Designing a minibinder for a winged helix-turn-helix protein

The surface the binder covers is a largely helical stretch near the N-terminus of a winged helix-turn-helix domain-containing protein from Natronomonas salina. All structures and outcomes here are computed predictions, and none has been checked by experiment.

Target sequence: MSYLQVNTSIGMTDEWNNIGFIVSSRYRKIVIRELHENPSTPSQIAERADVSIANISNALSQLRENNCVELLVDEERRKGRVYGLTETGQAIWDDLEEKQLL

Starting binder: EARELIREMKRLFEEFKNEIPDEFREQFENAINYAEIIINGKDGDDDDDDGEIAFVKFLEAFLEDMASKLSGPISERLRRFLRKLRRYRRRNR

A model of the two together, with the target as the first chain:
């Protein structure tokens, strides 16, 4: 992942909005944590965290809408859809860790 | 009890709203909104005290940042409220 685009794409004036968005949802926190460890499919995340795949899928959709995660495979793929953190998602993770909000 | 802290935060924000630079005002509004979501246990969450702990940790971190970036009477009021939050967290660990 390249760092070069962080300042132009993140909208850092909303740092606390991004933090609040993550920490206000158990499932968004779970997704960010699991993807920080490894790119993963929704079923892998749900299994590792012992939560419903529906909740994980919903959280992934919300995180993707906010540029925190990205699909690492073709949009057309129906199974094995692997997600990863974007540069934005990684920056939020680093911020949460620094602030001890995990 | 945590709802009292949210109400106090809201009153403080309303008192100083016109003195807070526009760029921070939206951040305060968003932070209050997320704090309410956290304490209400959204998603049917039945975590023991996670909501209250998460709520206080979030507010502390936010207000520490705001107090460092703002100056004058509001910064002092935020720091006073921060001491109250820290006392609350110590009692409810």
């Amino acid at each position: 992942m390249s760092y070069l685009q962080v300042n132009t794409s993140i909208g850092m004036t909303d740092e606390w909005n991004n933090i609040g968005f993550i920490v206000s949802s158990r499932y968004r926190k779970i997704v960010i944590r699991e993807l920080h460890e490894n790119p993963s499919t929704p079923s892998q995340i749900a299994e590792r965290a012992d939560v419903s795949i529906a909740n994980i899928s919903n959280a992934l959709s919300q995180l993707r809408e906010n540029n925190c995660v990205e699909l690492l495979v073709d949009e057309e793929r129906r199974k094995g859809r692997v997600y990863g953190l974007t540069e934005t998602g990684q920056a939020i993770w680093d911020d949460l860790e620094e602030k001890q909000l995990l | 009890e945590a709802r009292e802290l949210i109400r106090e935060m809201k009153r403080l924000f309303e008192e100083f709203k016109n003195e807070i630079p526009d760029e921070f005002r939206e951040q305060f509004e968003n932070a209050i909104n997320y704090a309410e979501i956290i304490i209400n246990g959204k998603d049917g969450d039945d975590d023991d005290d996670d909501g209250e702990i998460a709520f206080v940790k979030f507010l502390e971190a936010f207000l520490e940042d705001m107090a460092s970036k703002l100056s004058g009477p509001i910064s002092e009021r935020l720091r006073r409220f921060l001491r109250k939050l820290r006392r609350y967290r110590r009692r409810n660990r």

The binder has 93 residues and initially meets target residues E15 to S24 with its second and third helices. Each round makes mutations in the baseline, the best design so far, and is compared with it.

1. What consequence do D43Q and F58V have for binding? Predicted binding becomes much weaker. Binder F58, in helix 3, lies against target W16, I19, G20 and V23, while loop residue D43 has no steady contact. The variant cannot be placed reliably on the target. Valine is probably too small to cover that hydrophobic patch, though D43Q may contribute. The baseline stays.

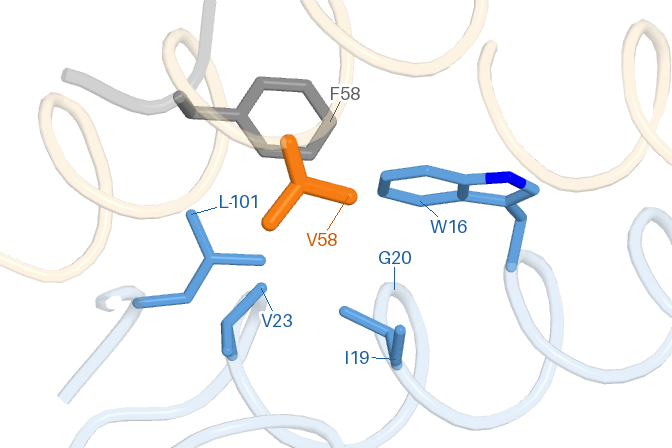
F58V beside target W16, I19, G20 and V23, with the old side chain in gray, the new one in orange and target residues in blue. These views use one predicted model apiece and draw its polar contacts as dashes; the discussion ignores those that don't recur across predictions.

2. What happens to binding when the binder carries I38S and F58L? It is predicted to deteriorate sharply, and again no dependable complex emerges. Binder I38, in helix 2, rests against target V23 and S24, and serine offers far less nonpolar surface. Leucine keeps position 58 greasy but lacks the broad ring. Either loss could be responsible, and both mutations are dropped.

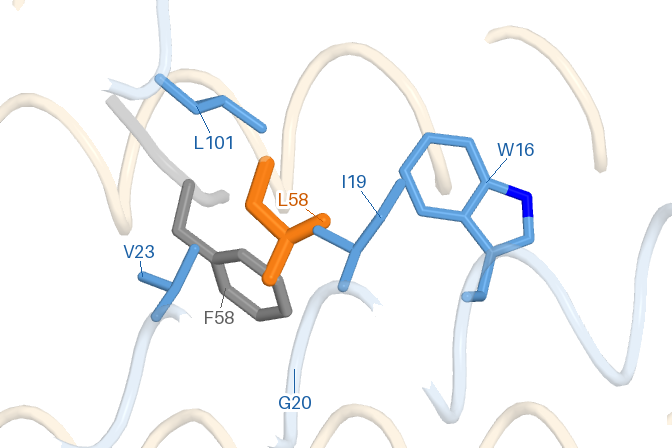
F58L with target W16, I19, G20 and V23.

3. Do I6L, E19K and K42G raise predicted binding? They do, and this variant becomes the baseline. Binder positions 6, in helix 1, and 19, in a loop, stay clear of the target, while loop residue 42 now grazes target S24. Binder F24 gains contact with target M12, and binder D45 hydrogen-bonds to target Y27, although binder Y34 loses its hydrogen bond to target N17. Glycine may let the loop settle closer, but its effect is not isolated.

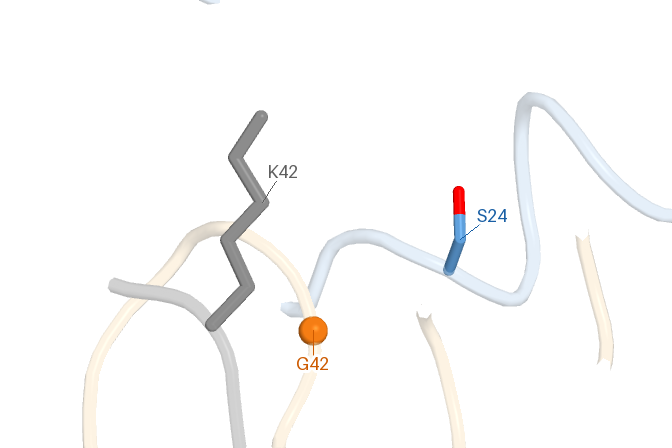
K42G next to target S24.

4. True or false: would a variant with A2M, Q27S and D48E outperform the baseline? False, it is predicted to underperform, so it is set aside. In helix 2, binder Q27 lies against target M12 and T13, whereas serine hydrogen-bonds to target N17. Binder M2 makes no steady contact, and E48 only brushes target R26. New contacts form elsewhere, but binder Y34, I37 and I38 lose packing against target N17, S24 and V23, respectively, suggesting that helix 2 sits less well.

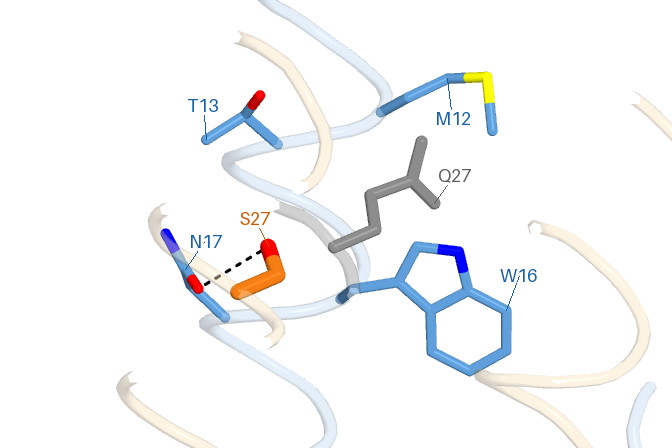
Q27S among target M12, T13, W16 and N17.

5. What effect do F16Y and N30D have on binding? Predicted binding becomes stronger, and both enter the baseline. Binder position 16, in helix 1, stays off the interface. In helix 2, D30 settles against target N17, which N30 only skimmed in the previous baseline. Binder Q27 gains contact with target W16 as binder A61 loses it, and binder K69 forms a salt bridge with target E15. These new contacts plausibly explain the gain, though neither mutation can claim it alone.

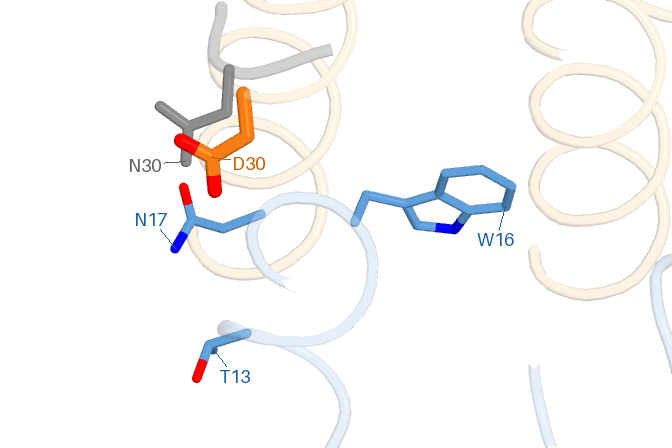
N30D near target T13, W16 and N17.

6. How does binding fare with D45F, F62L and K69L? It is predicted to deteriorate greatly, and the baseline stands. In the binder loop, F45 lies against target S24 and R26, where aspartate only brushed target Y27 and N55. In helix 3, L62 still meets target W16, but without an aromatic ring, and uncharged L69 gives up the salt bridge to target E15. The helix 3 losses may outweigh the added loop contact.

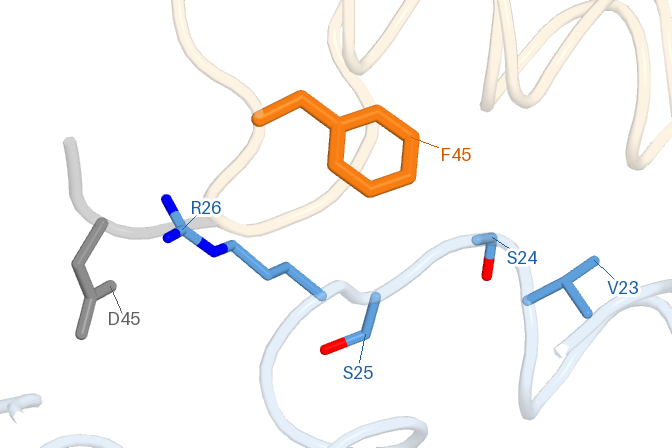
D45F by target S24 and R26, with the old binder laid onto the new pose.

7. Do D30L and D43N raise predicted binding? They don't; they lower it, and neither is kept. Binder L30 only grazes target T13 and N17. In this baseline, binder D43 hydrogen-bonds to target S25 and to the backbone of S24 and R26, but N43 holds no steady contact. The binder's Q27 contact with target W16 and its K69 salt bridge also disappear. Aspartate's charge may help secure the loop, since the similarly shaped asparagine lets go.

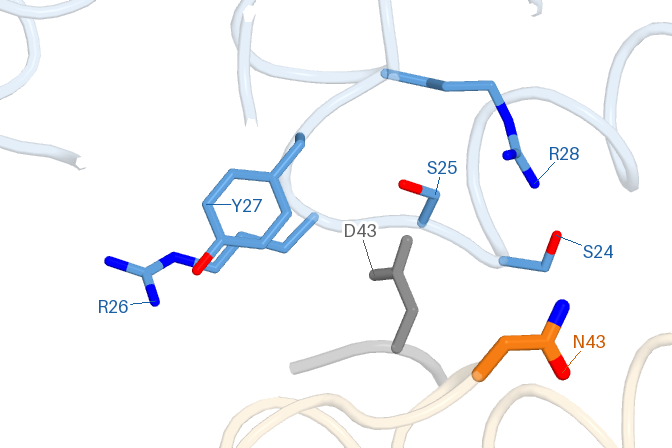
D43N alongside target S24, S25 and R26.

8. True or false: would Y34H with I38Q beat the baseline? False, it is predicted to fall far short and is discarded. In helix 2, binder Y34 spreads over target N17, G20 and F21. Histidine keeps the last two contacts and hydrogen-bonds to N17, while binder Q38 meets target S24 as isoleucine did. Binder A61 regains target W16, but Q27 loses it and the K69 salt bridge breaks. More polar side chains may seal this surface less well, even with similar neighbors.

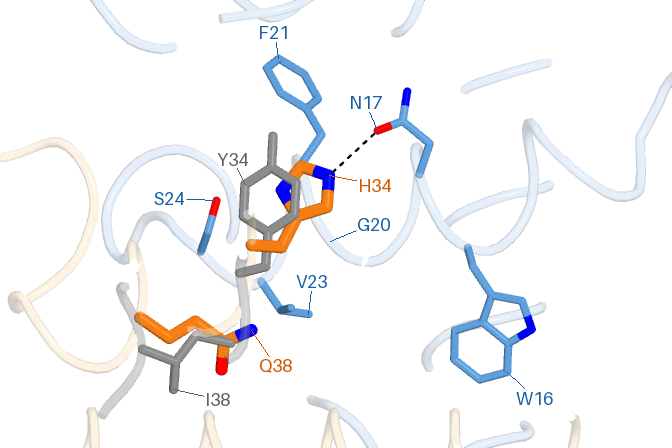
Y34H and I38Q facing target N17, G20, F21 and S24.

9. What consequence do L12I and D45I have for binding? Predicted binding becomes stronger, making this the new baseline. Binder position 12, in helix 1, has no steady target contact either way. In the loop, I45 nestles against target S24, replacing aspartate's glancing contacts. Nearby, binder D43 gains a backbone-to-backbone hydrogen bond with target R26 and contact with target Y27. Isoleucine may help seat the loop, although L12I could act through the binder's fold.

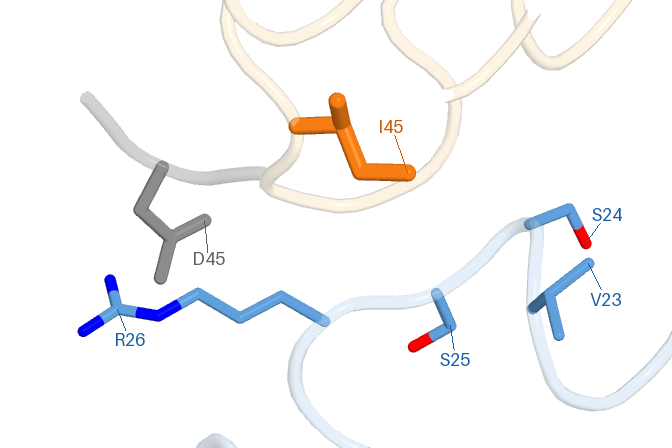
D45I by target S24 and R26, with the old binder laid onto the new pose.

10. What happens to binding when the binder carries Q27S and N33K? It is predicted to stay about level, so the baseline is retained. Binder Q27 hydrogen-bonds to the backbone of target M12 and W16 and lies against T13 and W16; the shorter serine just reaches W16. Binder K33, also in helix 2, skims target N17. Binder D30 picks up target W16, and Y34 trades contact with target S24 for a hydrogen bond to N17, which may compensate.

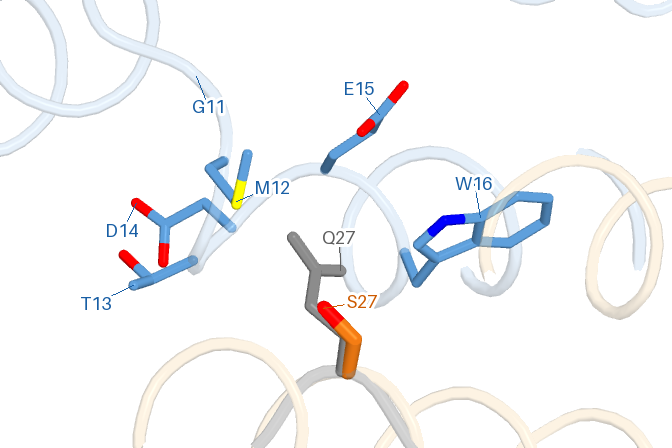
Q27S with target M12, T13 and W16.

11. Do I45Q and K69M raise predicted binding? They don't; they lower it greatly and are not carried forward. Polar Q45 loses isoleucine's contact with target S24, and binder D43 loses its hydrogen bonds to target S25 and R26 and its contact with target Y27. Binder M69 cannot form the salt bridge to target E15 and only brushes target Q5. Both ends of the interface appear to loosen, despite a new hydrogen bond from binder Y34 to target N17.

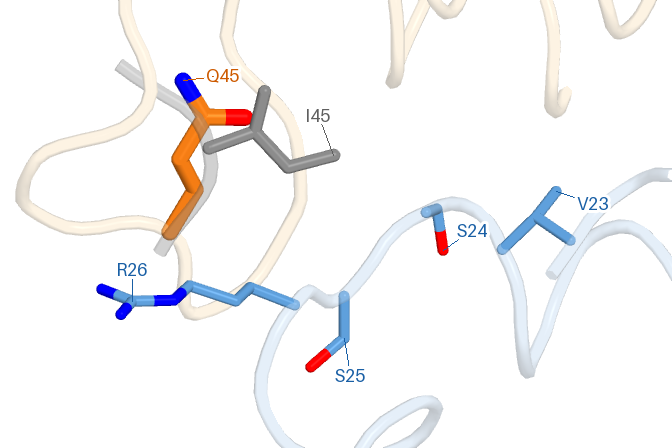
I45Q near target S24, S25 and R26.

12. True or false: would Q27V with A61W outperform the baseline? False, it is predicted to do far worse, with no trustworthy placement on the target. Valine's side chain cannot make binder Q27's hydrogen bonds, though serine was tolerated in round 10. Binder A61, in helix 3, sits against target L101, where a bulky tryptophan may not fit. Crowding is plausible but not isolated, and the baseline stays.

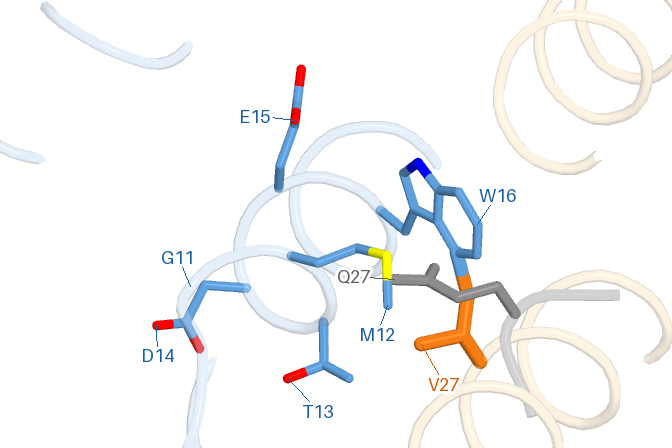
Q27V beside target M12, T13 and W16.

13. What effect do F62V and D65N have on binding? Predicted binding becomes much weaker, and the complex cannot be modelled with confidence. In helix 3, binder F62 and D65 both lie against target W16. D65 also hydrogen-bonds to it and touches target K99. Asparagine removes a negative charge near target E15, which might seem helpful, but the pair shrinks one partner of W16 and alters another. Both mutations are dropped.

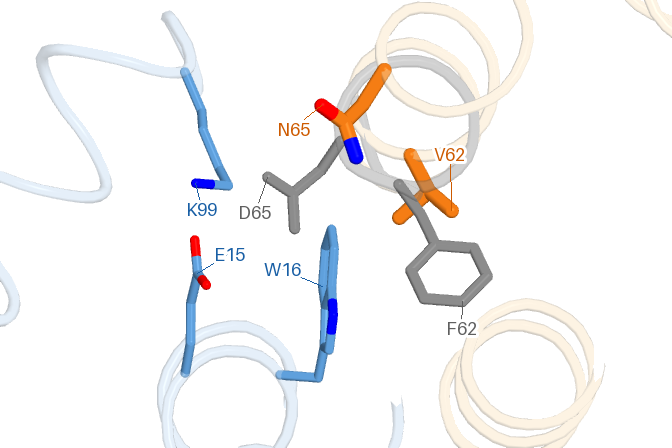
D65N and F62V around target E15, W16 and K99.

14. How does binding fare with E26K, Q27S and F81L? It is predicted to stay roughly level, leaving the baseline in place. In helix 2, binder K26 leans more fully on target T13 than glutamate did, while S27 only grazes target M12 and W16. Position 81, in helix 4, stays off the interface. Binder D65 loses target K99, but D30 gains target W16, as in round 10, perhaps covering for the missing glutamine.

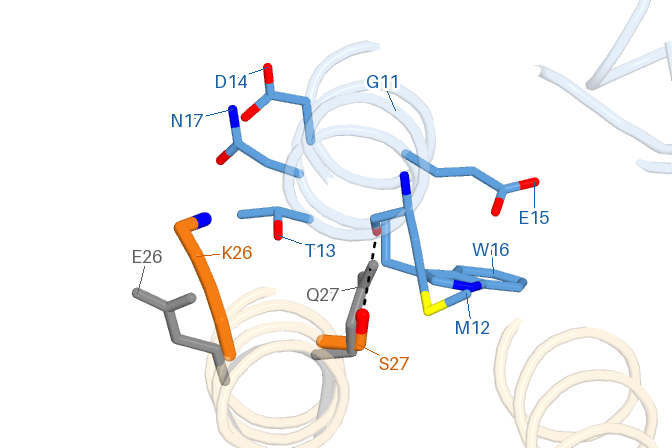
Q27S and E26K near target M12, T13 and W16.

15. Do I37E and I45V raise predicted binding? They don't; they lower it sharply, and neither is kept. In helix 2, binder E37 presses against target S24, which isoleucine only skimmed in the baseline. The shorter V45 leaves S24 and merely brushes target R26. Binder A61 regains target W16, but Q27, D43 and D65 lose packing against target W16, Y27 and K99, respectively. A partly buried charge or a less well-filled loop contact could be the cause.

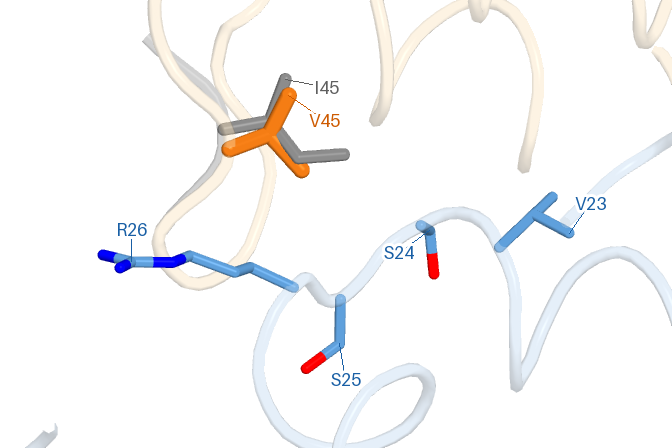
I45V with target S24, S25 and R26.

16. True or false: would Q27F with K69Y beat the baseline? False, it is predicted to fall far behind and is discarded. Binder F27 lies against target M12 and T13 without glutamine's hydrogen bonds, and Y69 exchanges the salt bridge to target E15 for contact with M12. Binder A61 and M66 gain contacts, but D30, Y34 and D43 each lose one. The rings seem to favor packing around target M12 at the expense of polar interactions.

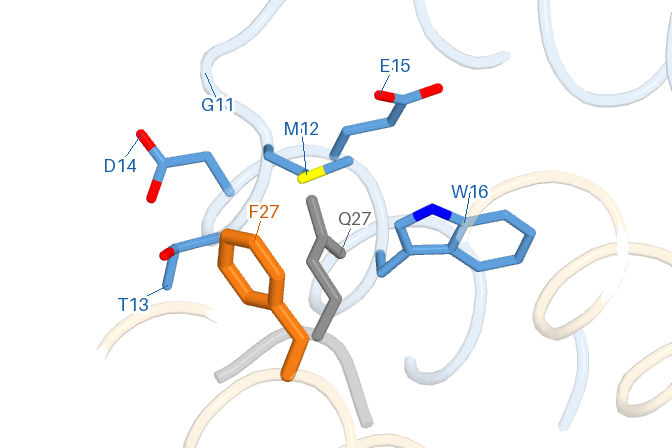
Q27F among target M12, T13 and W16.

The best design overall comes from round 9 and carries I6L, L12I, F16Y, E19K, N30D, K42G and D45I. It is predicted to bind far better than the starting binder, with a confidently modelled interface.

Final binder: EARELLREMKRIFEEYKNKIPDEFREQFEDAINYAEIIINGGDGIDDDDDGEIAFVKFLEAFLEDMASKLSGPISERLRRFLRKLRRYRRRNR

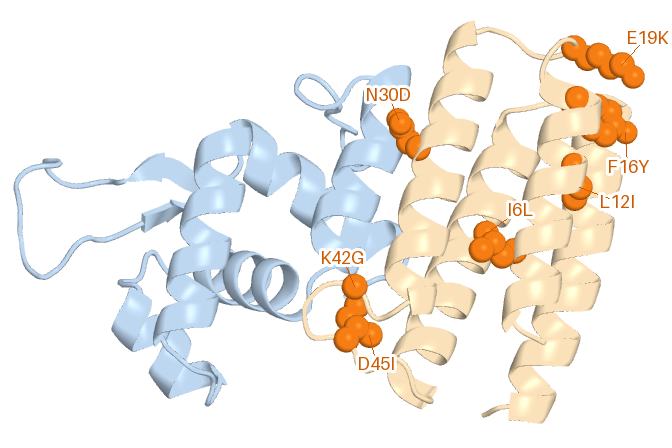
The whole final complex, with the target in pale blue, the binder in pale orange and side chains that differ from the start as orange spheres.

What does this target want from a binder? Because mutations always come in groups, advice on single positions is inference. The predictions favor an aromatic core: binder F58 over target W16, I19, G20 and V23, binder F62 against target W16, and binder Y34 across target N17, G20, F21 and S24. Hydrophobic I38 and I45 suit the area around target S24, and small A61 suits target L101.

Around that core, they favor well-placed polar groups: binder D30 against target N17, binder D43 along target S24 to Y27, binder D65 bonded to target W16, and binder K69 paired with target E15. Binder position 27 suits glutamine, with serine tolerated in some combinations. The changes to avoid are smaller side chains at binder positions 58 and 62, polar replacements for isoleucine at 37, 38 and 45, bulk at 61, and loss of charge at 43 or 69.